# Reading the interface between a minibinder and MIX23

Our target is protein MIX23 from Strongyloidea: MSSSAQVDCKDLAAFMTRLGALRKADDSVIIELNDALPTQSFHPKNSRATCEHVGKRLAELQLERIALIERCLSENQQQENSVPQGTMEARLLRNTIRQIRAEFEVEEIIGARTRKAVDERCGKIF

Our starting minibinder is: MERERERERYRAIRAVYLRLIRLLRKGFAGMSRSEFFRELKKEFPEYSLEDFADILREAAKLGLIDGEDAEELVEYLRDLFREAASQ

Backbone model:
């Protein structure tokens, strides 16, 4: 699980595994939020700090996922320049690019779910 | 329950499909056909041609690959298996 900003983007399975691990990290942050607020004091300052920290961590995790998707999309798109058109190699590469690009749509869904979960516990404190 | 089972099935097919596509891309990028067959059997020692065809067709049903591309890959693998059997 090291800082693997250097995932081999030509290996779509490796890309999806790394992206999946980063996506699972959101779950841990939401669990920490849920655990912390019932045991935090009733003071608004403590709740606000926890909510701001969780919001920042979720945003940072999503930025990391977006950077991974953008890098792997770019690297595969650059590879198109060296692959002859009309070959199965070109078609498989185009398919890989399409699958990577679709992960942005999944990120939009995750972001909406994550924001909803934080709003439910943090409300107007944000 | 049935939506959860369907998601698990999708992920299982996708996982095998992605492993197969990785090898196919490497093969088309520069392996000889005999070397590719050996790598294919090394990665999938228990898979027959019919198993690969099933994966590619299931992937096509799930939208992971165009149906025409899937069938072309099945024919490519069929020719590959035929060549290996004649060795």
């Amino acid at each position: 699980m090291s800082s693997s900003a250097q995932v081999d983007c030509k290996d779509l399975a490796a890309f999806m595994t790394r992206l999946g691990a980063l996506r699972k990290a959101d779950d841990s942050v939401i669990i920490e939020l849920n655990d912390a607020l019932p045991t935090q004091s009733f003071h608004p300052k403590n709740s606000r700090a926890t909510c701001e920290h969780v919001g920042k961590r979720l945003a940072e995790l999503q930025l990391e996922r977006i950077a991974l998707i953008e890098r792997c999309l770019s690297e595969n798109q650059q590879q198109e320049n060296s692959v002859p058109q009309g070959t199965m190699e070109a078609r498989l590469l185009r398919n890989t690019i399409r699958q990577i690009r679709a992960e942005f749509e999944v990120e939009e869904i995750i972001g909406a779910r994550t924001r909803k979960a934080v709003d439910e516990r943090c409300g107007k404190i944000f | 329950m049935e939506r959860e089972r369907e998601r698990e099935r999708y992920r299982a097919i996708r996982a095998v499909y992605l492993r197969l596509i990785r090898l196919l891309r490497k093969g088309f990028a520069g392996m000889s056909r005999s070397e590719f067959f050996r790598e294919l059997k090394k990665e999938f020692p228990e898979y027959s041609l019919e198993d690969f065809a099933d994966i590619l067709r299931e992937a096509a049903k799930l939208g992971l690959i165009d149906g025409e591309d899937a069938e072309e890959l099945v024919e490519y693998l069929r020719d590959l298996f035929r060549e290996a059997a004649s060795q």

Every structure and outcome here is a computed prediction, with no experiment to confirm it.

## Helix 1 and its neighbours in helix 4

We begin with two swaps in the binder, Phe28Met/Glu72Tyr. Phe28, in helix 1, rests on the target's Met88, Glu89 and Leu92, while Glu72, in helix 4, touches target Met88 and forms a salt bridge with Arg91. Against the target, the pair makes for a worse predicted binder, so the starting design remains the current lead. Both new side chains reach only target Met88. Binder Leu73 picks up target Leu92, but that probably cannot repay the loss of a broad ring contact and a charge pair.

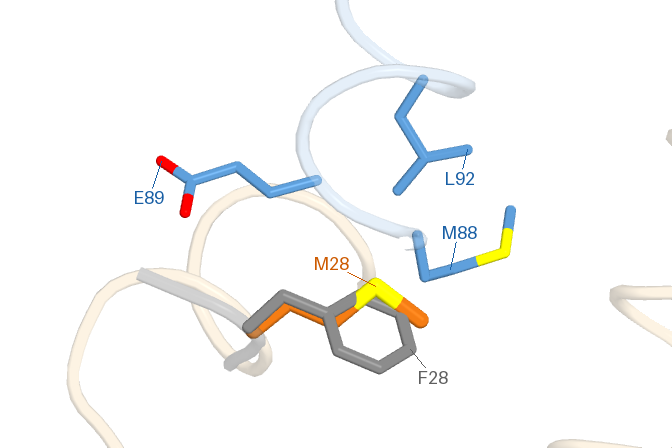
Phe28Met is shown with the old side chain in gray, the new one in orange, and target Met88, Glu89 and Leu92 in blue. These views use one predicted model apiece and draw its polar contacts as dashes; a bond that most other predictions lack is treated as absent in the text.

Our next step is Leu18Gly/Arg25Tyr/Ala29His. Leu18 sits against target Leu12 and Ala13, and Ala29 grazes target Glu89. Arg25 lies on target Leu92 and hydrogen-bonds to Asn76, Gln79, Thr96 and the backbone of Lys10. This variant's predicted affinity decreases. Tyr25 settles against target Lys10, Glu89, Leu92 and Leu93, and His29 bonds to target Gln79 and Glu89, but Gly18 hardly reaches the target. The new contacts seem a poor trade for the arginine's hydrogen bonds and the leucine's bulk.

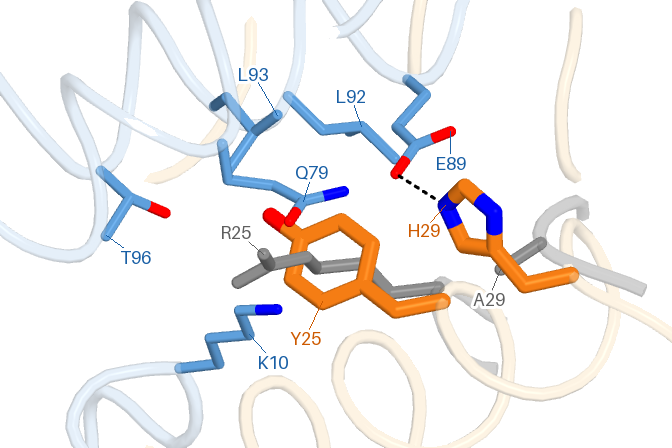
Arg25Tyr/Ala29His appears with target Lys10, Gln79, Glu89, Leu92, Leu93 and Thr96, the old binder overlaid on the new pose.

Now take Phe28Tyr/Leu73Phe. Phe28 covers target Met88, Glu89 and Leu92, and Leu73 leans on that same methionine. With these swaps, the binder is predicted to hold the target less firmly. Tyr28 keeps the old ring's partners, and Phe73 adds target Leu92. Elsewhere, hydrogen bonds to target Asn95 change hands, and binder Arg25 loses its bond to target Thr96. The extra bulk may nudge the binder out of register.

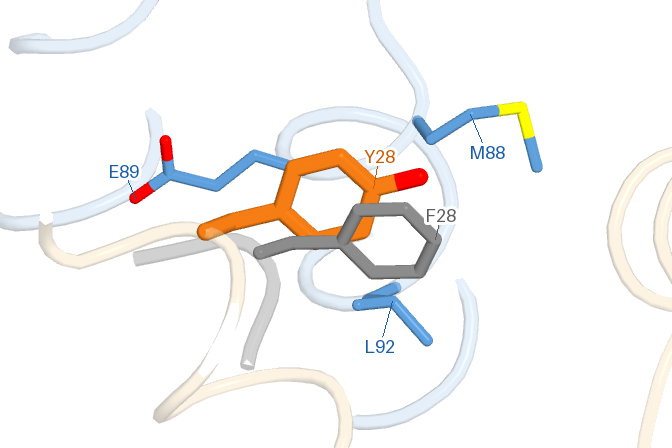
Phe28Tyr is drawn beside target Met88, Glu89 and Leu92.

With Leu18Met/Arg22Ala/Arg25Lys, we alter the leucine on target Leu12 and Ala13, the arginine paired with target Asp11, and the arginine bonded to target Lys10, Asn76, Gln79 and Thr96. If tested, this variant is expected to come out behind the current lead. Met18 gains target Met16, but Ala22 gives up the salt bridge, and Lys25 misses target Asn76 and Gln79. Lysine keeps the positive charge, yet its single amino group probably cannot span the partners that arginine's broad guanidinium group reaches.

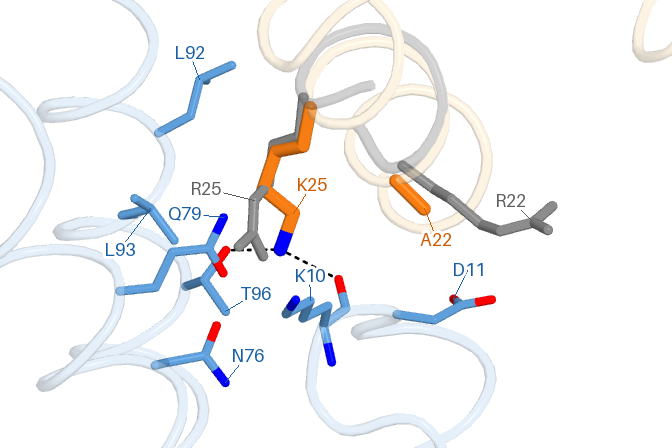
Arg22Ala/Arg25Lys is shown among target residues including Lys10, Asp11, Asn76, Gln79 and Thr96.

## Helix 4 and the loop before it

Consider Asp69Pro/Glu72Asp. Both original acids form salt bridges with target Arg91, and Glu72 also touches target Met88. Set against the current lead, the variant shows inferior computed binding. Asp72 retains both partners, whereas Pro69 has no lasting contact, and binder Arg25 loses its packing against target Leu92 and its bond to Thr96. Proline is the likelier culprit, since it removes a charge and can distort a helix, though the swaps are not tested apart.

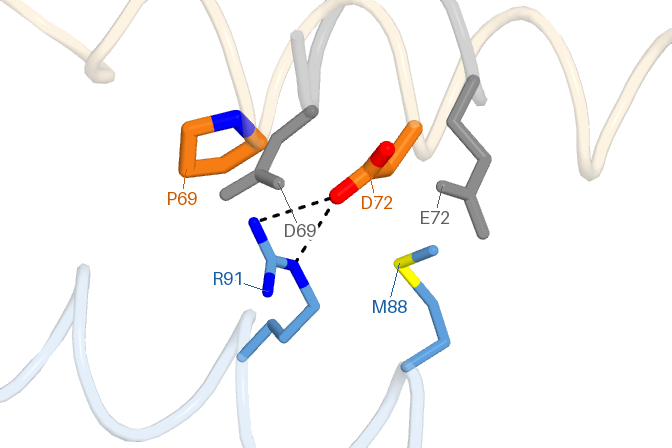
Asp69Pro/Glu72Asp is drawn with target Met88 and Arg91.

Next comes Ala29Met/Ile65Thr/Leu73Ile. Ala29 just brushes target Glu89, the loop residue Ile65 skims target Leu92, Asn95 and Arg98, and Leu73 rests on target Met88. Given these swaps, the binder is predicted to bind far worse. It no longer takes up a reliable position on the target, so we have no new contacts to read. Even residues with little direct contact may matter for holding the binding face in shape.

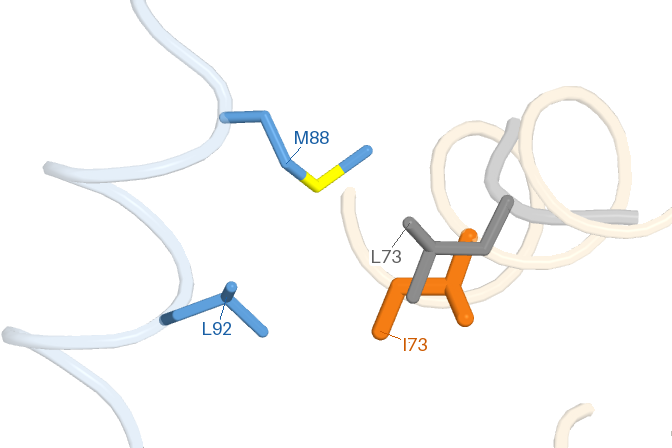
Leu73Ile appears alongside target Met88 and Leu92.

## The middle of helix 1 and the loop

Arg25Glu/Ile65Glu introduces two acids. One replaces the arginine bonded to target Lys10, Asn76, Gln79 and Thr96, and the other replaces the isoleucine lying near target Leu92, Asn95 and Arg98. In the prediction, this makes for a far worse binder. No dependable complex emerges, which leaves us reasoning from chemistry. Charged glutamate cannot donate the hydrogen bonds that arginine does, and a charge at binder position 65 may also be poorly accommodated.

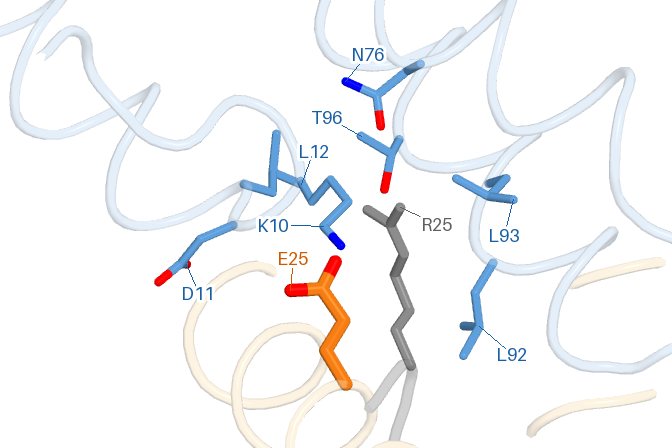
Arg25Glu is shown with target residues including Lys10, Asp11, Asn76 and Thr96.

In Leu18Ser/Phe28Lys/Glu72Tyr, we replace the leucine on target Leu12 and Ala13, the ring on target Met88, Glu89 and Leu92, and an acid paired with target Arg91. Modelled affinity falls sharply. The binder's placement is too uncertain to assign contacts. Plausibly, turning two hydrophobic anchors polar while removing a salt bridge leaves too little to seat it.

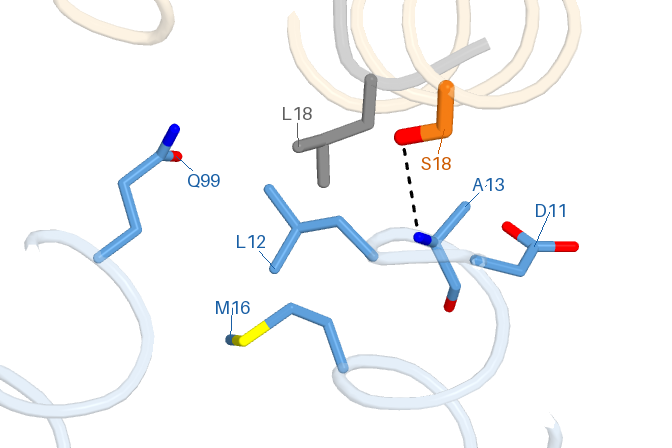
Leu18Ser is drawn with target Asp11, Leu12, Ala13, Met16 and Gln99.

What about Leu18Lys/Arg22Gln? Again Leu18 starts on target Leu12 and Ala13, and Arg22 in its salt bridge with target Asp11. The modelled binder holds the target less firmly. Lys18 lies along target Ala13 and Met16, while Gln22 touches target Asp11 and bonds to the Lys10 backbone. The likely costs are the missing salt bridge and a charge placed on a nonpolar patch.

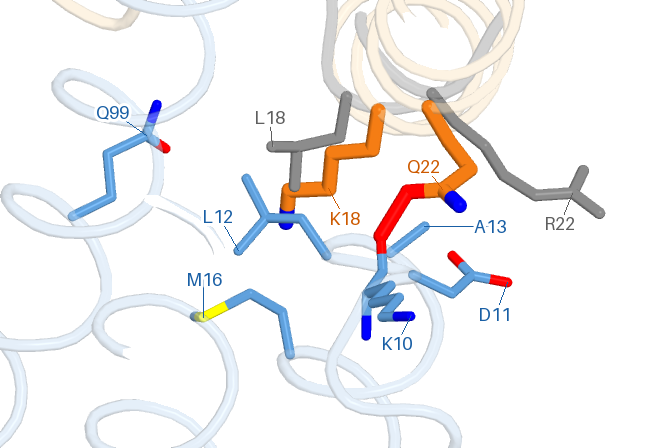
Leu18Lys/Arg22Gln appears with target Lys10, Asp11, Leu12, Ala13, Met16 and Gln99.

We turn to Leu64Ile/Glu72Asp. Leu64, in the loop, uses its backbone to hydrogen-bond to target Asn95 and Gln99, and Glu72 meets target Met88 and Arg91. Put to the test, this variant is expected to come out ahead, and it becomes the current lead. The backbone bonds and salt bridge survive, although Asp72 leaves target Met88. Binder Arg14 gains a hydrogen bond to target Gln99, and binder Ile21 closes onto target Leu92 and Asn95. This suggests a subtle reseating of helix 1, for which neither swap alone can take the credit.

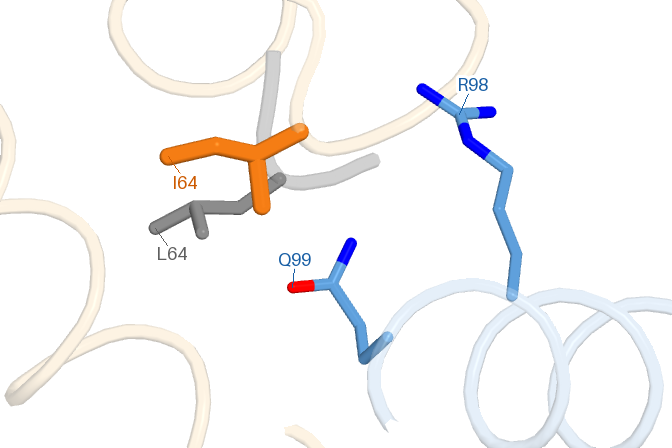
Leu64Ile is shown next to target Arg98 and Gln99.

Carrying both swaps forward, we try Arg25Asn/Asp66Trp. Arg25 still bonds to target Lys10, Asn76, Gln79 and Thr96, while Asp66 only grazes target Arg98. Compared with the current lead, predicted binding is far inferior. Trp66 lies against target Arg94 and Arg98, but Asn25 keeps only the bond to the target's Lys10 backbone, and binder Arg14 loses its links to target Gln99 and Glu103. Asparagine is probably too short for this site, and the added packing does not compensate.

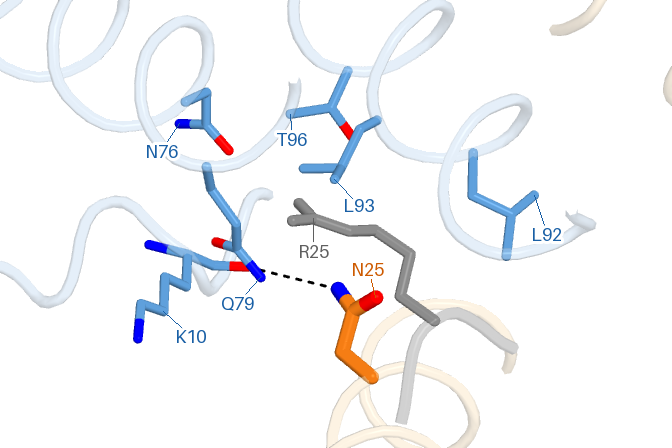
Arg25Asn is drawn with target Lys10, Asn76, Gln79, Leu92, Leu93 and Thr96.

Arg25Glu/Glu68Ile changes that same hydrogen-bonding arginine, along with a helix 4 glutamate that scarcely reaches target Arg91. Given this pair, the binder is expected to bind much worse. There is no trustworthy arrangement to inspect. Both steps containing Arg25Glu end this way despite different companions, which suggests that an acid is unwelcome here.

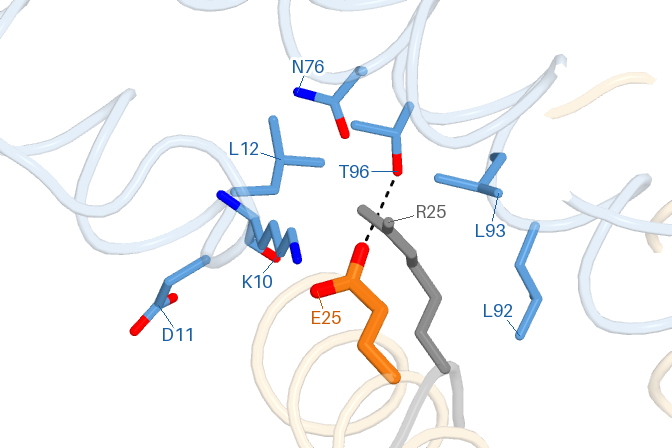
Arg25Glu appears amid target Lys10, Asp11, Leu12, Asn76, Leu92, Leu93 and Thr96.

## The salt bridges to target Asp11 and Arg91

Now look at Arg22Met/Asp69Glu. Arg22 pairs with target Asp11, and Asp69 with target Arg91. Together the swaps make for a far worse predicted binder. The complex is too uncertain for contacts to explain why. Methionine cannot form a salt bridge, and glutamate, though still negative, may carry its charge too far out for the original geometry.

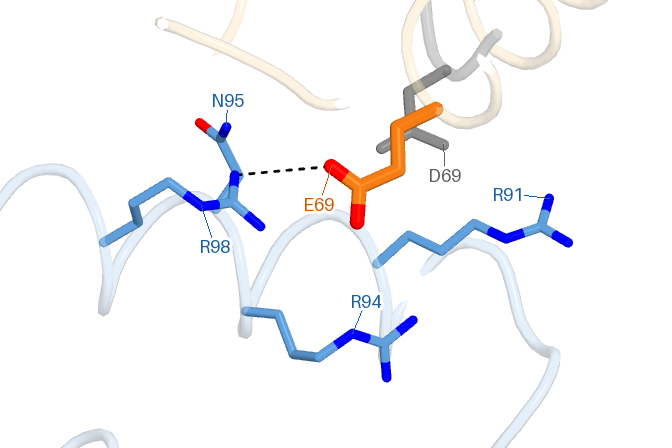
Asp69Glu is shown with target Arg91, Arg94, Asn95 and Arg98.

Asp69Glu/Leu73Tyr lengthens the same partner of target Arg91 and replaces the leucine resting on target Met88. Computed affinity drops steeply. Once again the binder finds no well-defined position. Tyrosine may crowd the site, and the recurrence of Asp69Glu casts suspicion on the longer acid, although we have not seen it alone.

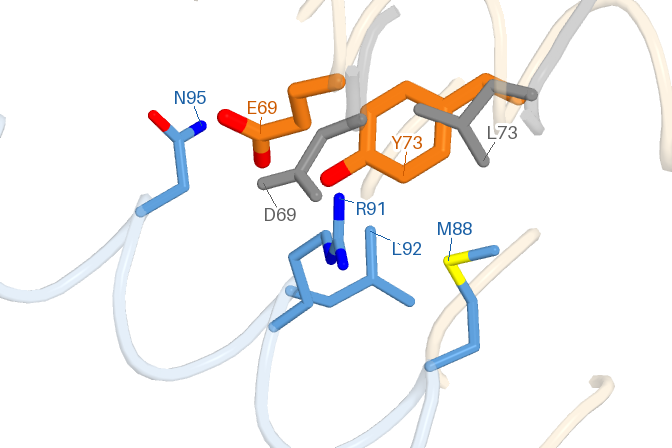
Asp69Glu/Leu73Tyr is drawn beside target Met88, Arg91, Leu92 and Asn95.

## Nonpolar positions in helices 1 and 3

Our next step is Leu18Phe/Leu62Phe. In the current lead, Leu18 touches target Leu12 and Met16, while Leu62, in helix 3, has no regular partner on the target. With these swaps, the binder is predicted to hold on more firmly, and we keep both. Phe18 spreads across target Leu12, Ala13, Met16 and Gln99, and binder Arg25 now also presses against target Lys10, though binder Arg14 loses its bond to target Gln99. The ring probably covers this patch more fully. Phe62 stays off the interface but could contribute through the fold.

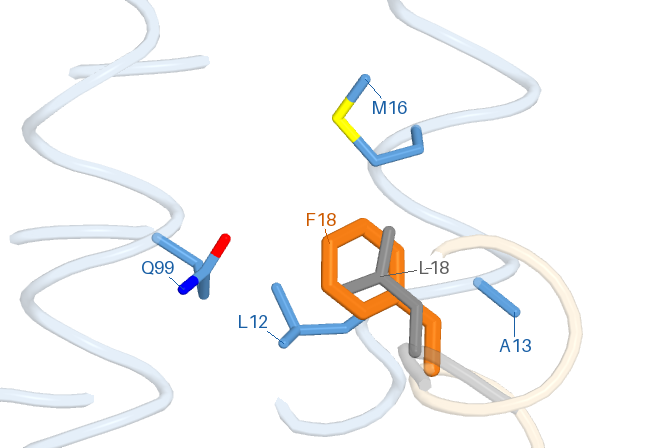
Leu18Phe appears with target Leu12, Ala13, Met16 and Gln99.

On that design we make Ile21Leu/Ala29Gly/Ala53Leu. Ile21 sits against target Leu92 and Asn95, Ala29 brushes target Glu89, and Ala53, in helix 3, makes no consistent contact. If tested, the variant is expected to come out ahead of the current lead, so these swaps stay too. Leu21 touches only target Leu92, Gly29 remains marginal, and Leu53 stays off the interface. The contacts do not explain the gain, though better packing within the binder is one possibility.

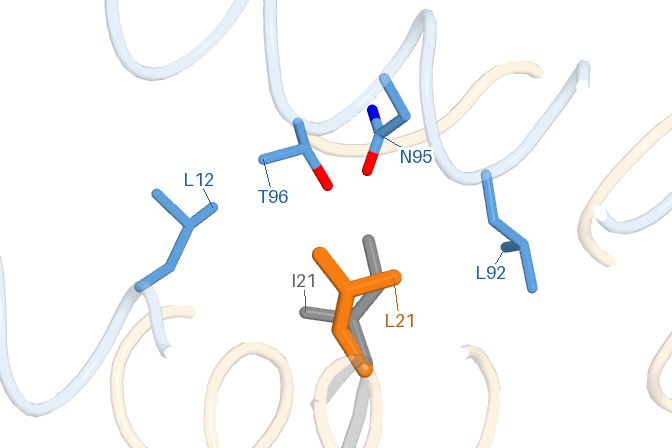
Ile21Leu is shown with target Leu12, Leu92, Asn95 and Thr96.

## The whole interface

The best design overall carries Leu18Phe/Ile21Leu/Ala29Gly/Ala53Leu/Leu62Phe/Leu64Ile/Glu72Asp. Its interface is confidently modelled, and it is predicted to bind far better than the start.

Its sequence is: MERERERERYRAIRAVYFRLLRLLRKGFGGMSRSEFFRELKKEFPEYSLEDFLDILREAAKFGIIDGEDAEDLVEYLRDLFREAASQ

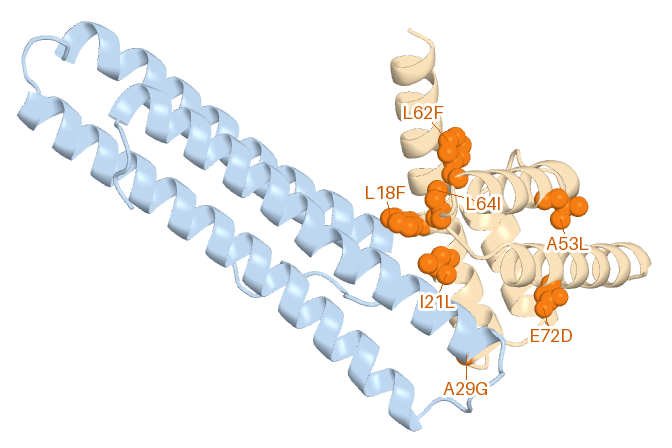
The final complex is shown with the target in pale blue, the binder in pale orange, and side chains that differ from the start as orange spheres.

So what does MIX23 want from a binder? Our swaps always come in groups, so lessons about single positions are inferences. Along helix 1, the predictions favor arginine at position 25, bonding to target Asn76, Gln79, Thr96 and the Lys10 backbone. They favor hydrophobic side chains around it: phenylalanine at 18 over target Leu12, Ala13 and Met16, leucine at 21 on target Leu92, and phenylalanine at 28, which shares target Met88 with binder Leu73.

Around that core, the favored design matches charges, with binder Arg14 facing target Glu103, binder Arg22 facing target Asp11, and binder Asp69 and Asp72 facing target Arg91. Binder Tyr17 and the backbone of Ile64 hydrogen-bond to target Asn95, and that backbone also reaches target Gln99. The predictions argue against replacing Arg25, even with lysine, and against neutralizing position 22, making 18 small or polar, putting proline or glutamate at 69, or putting a ring at 73.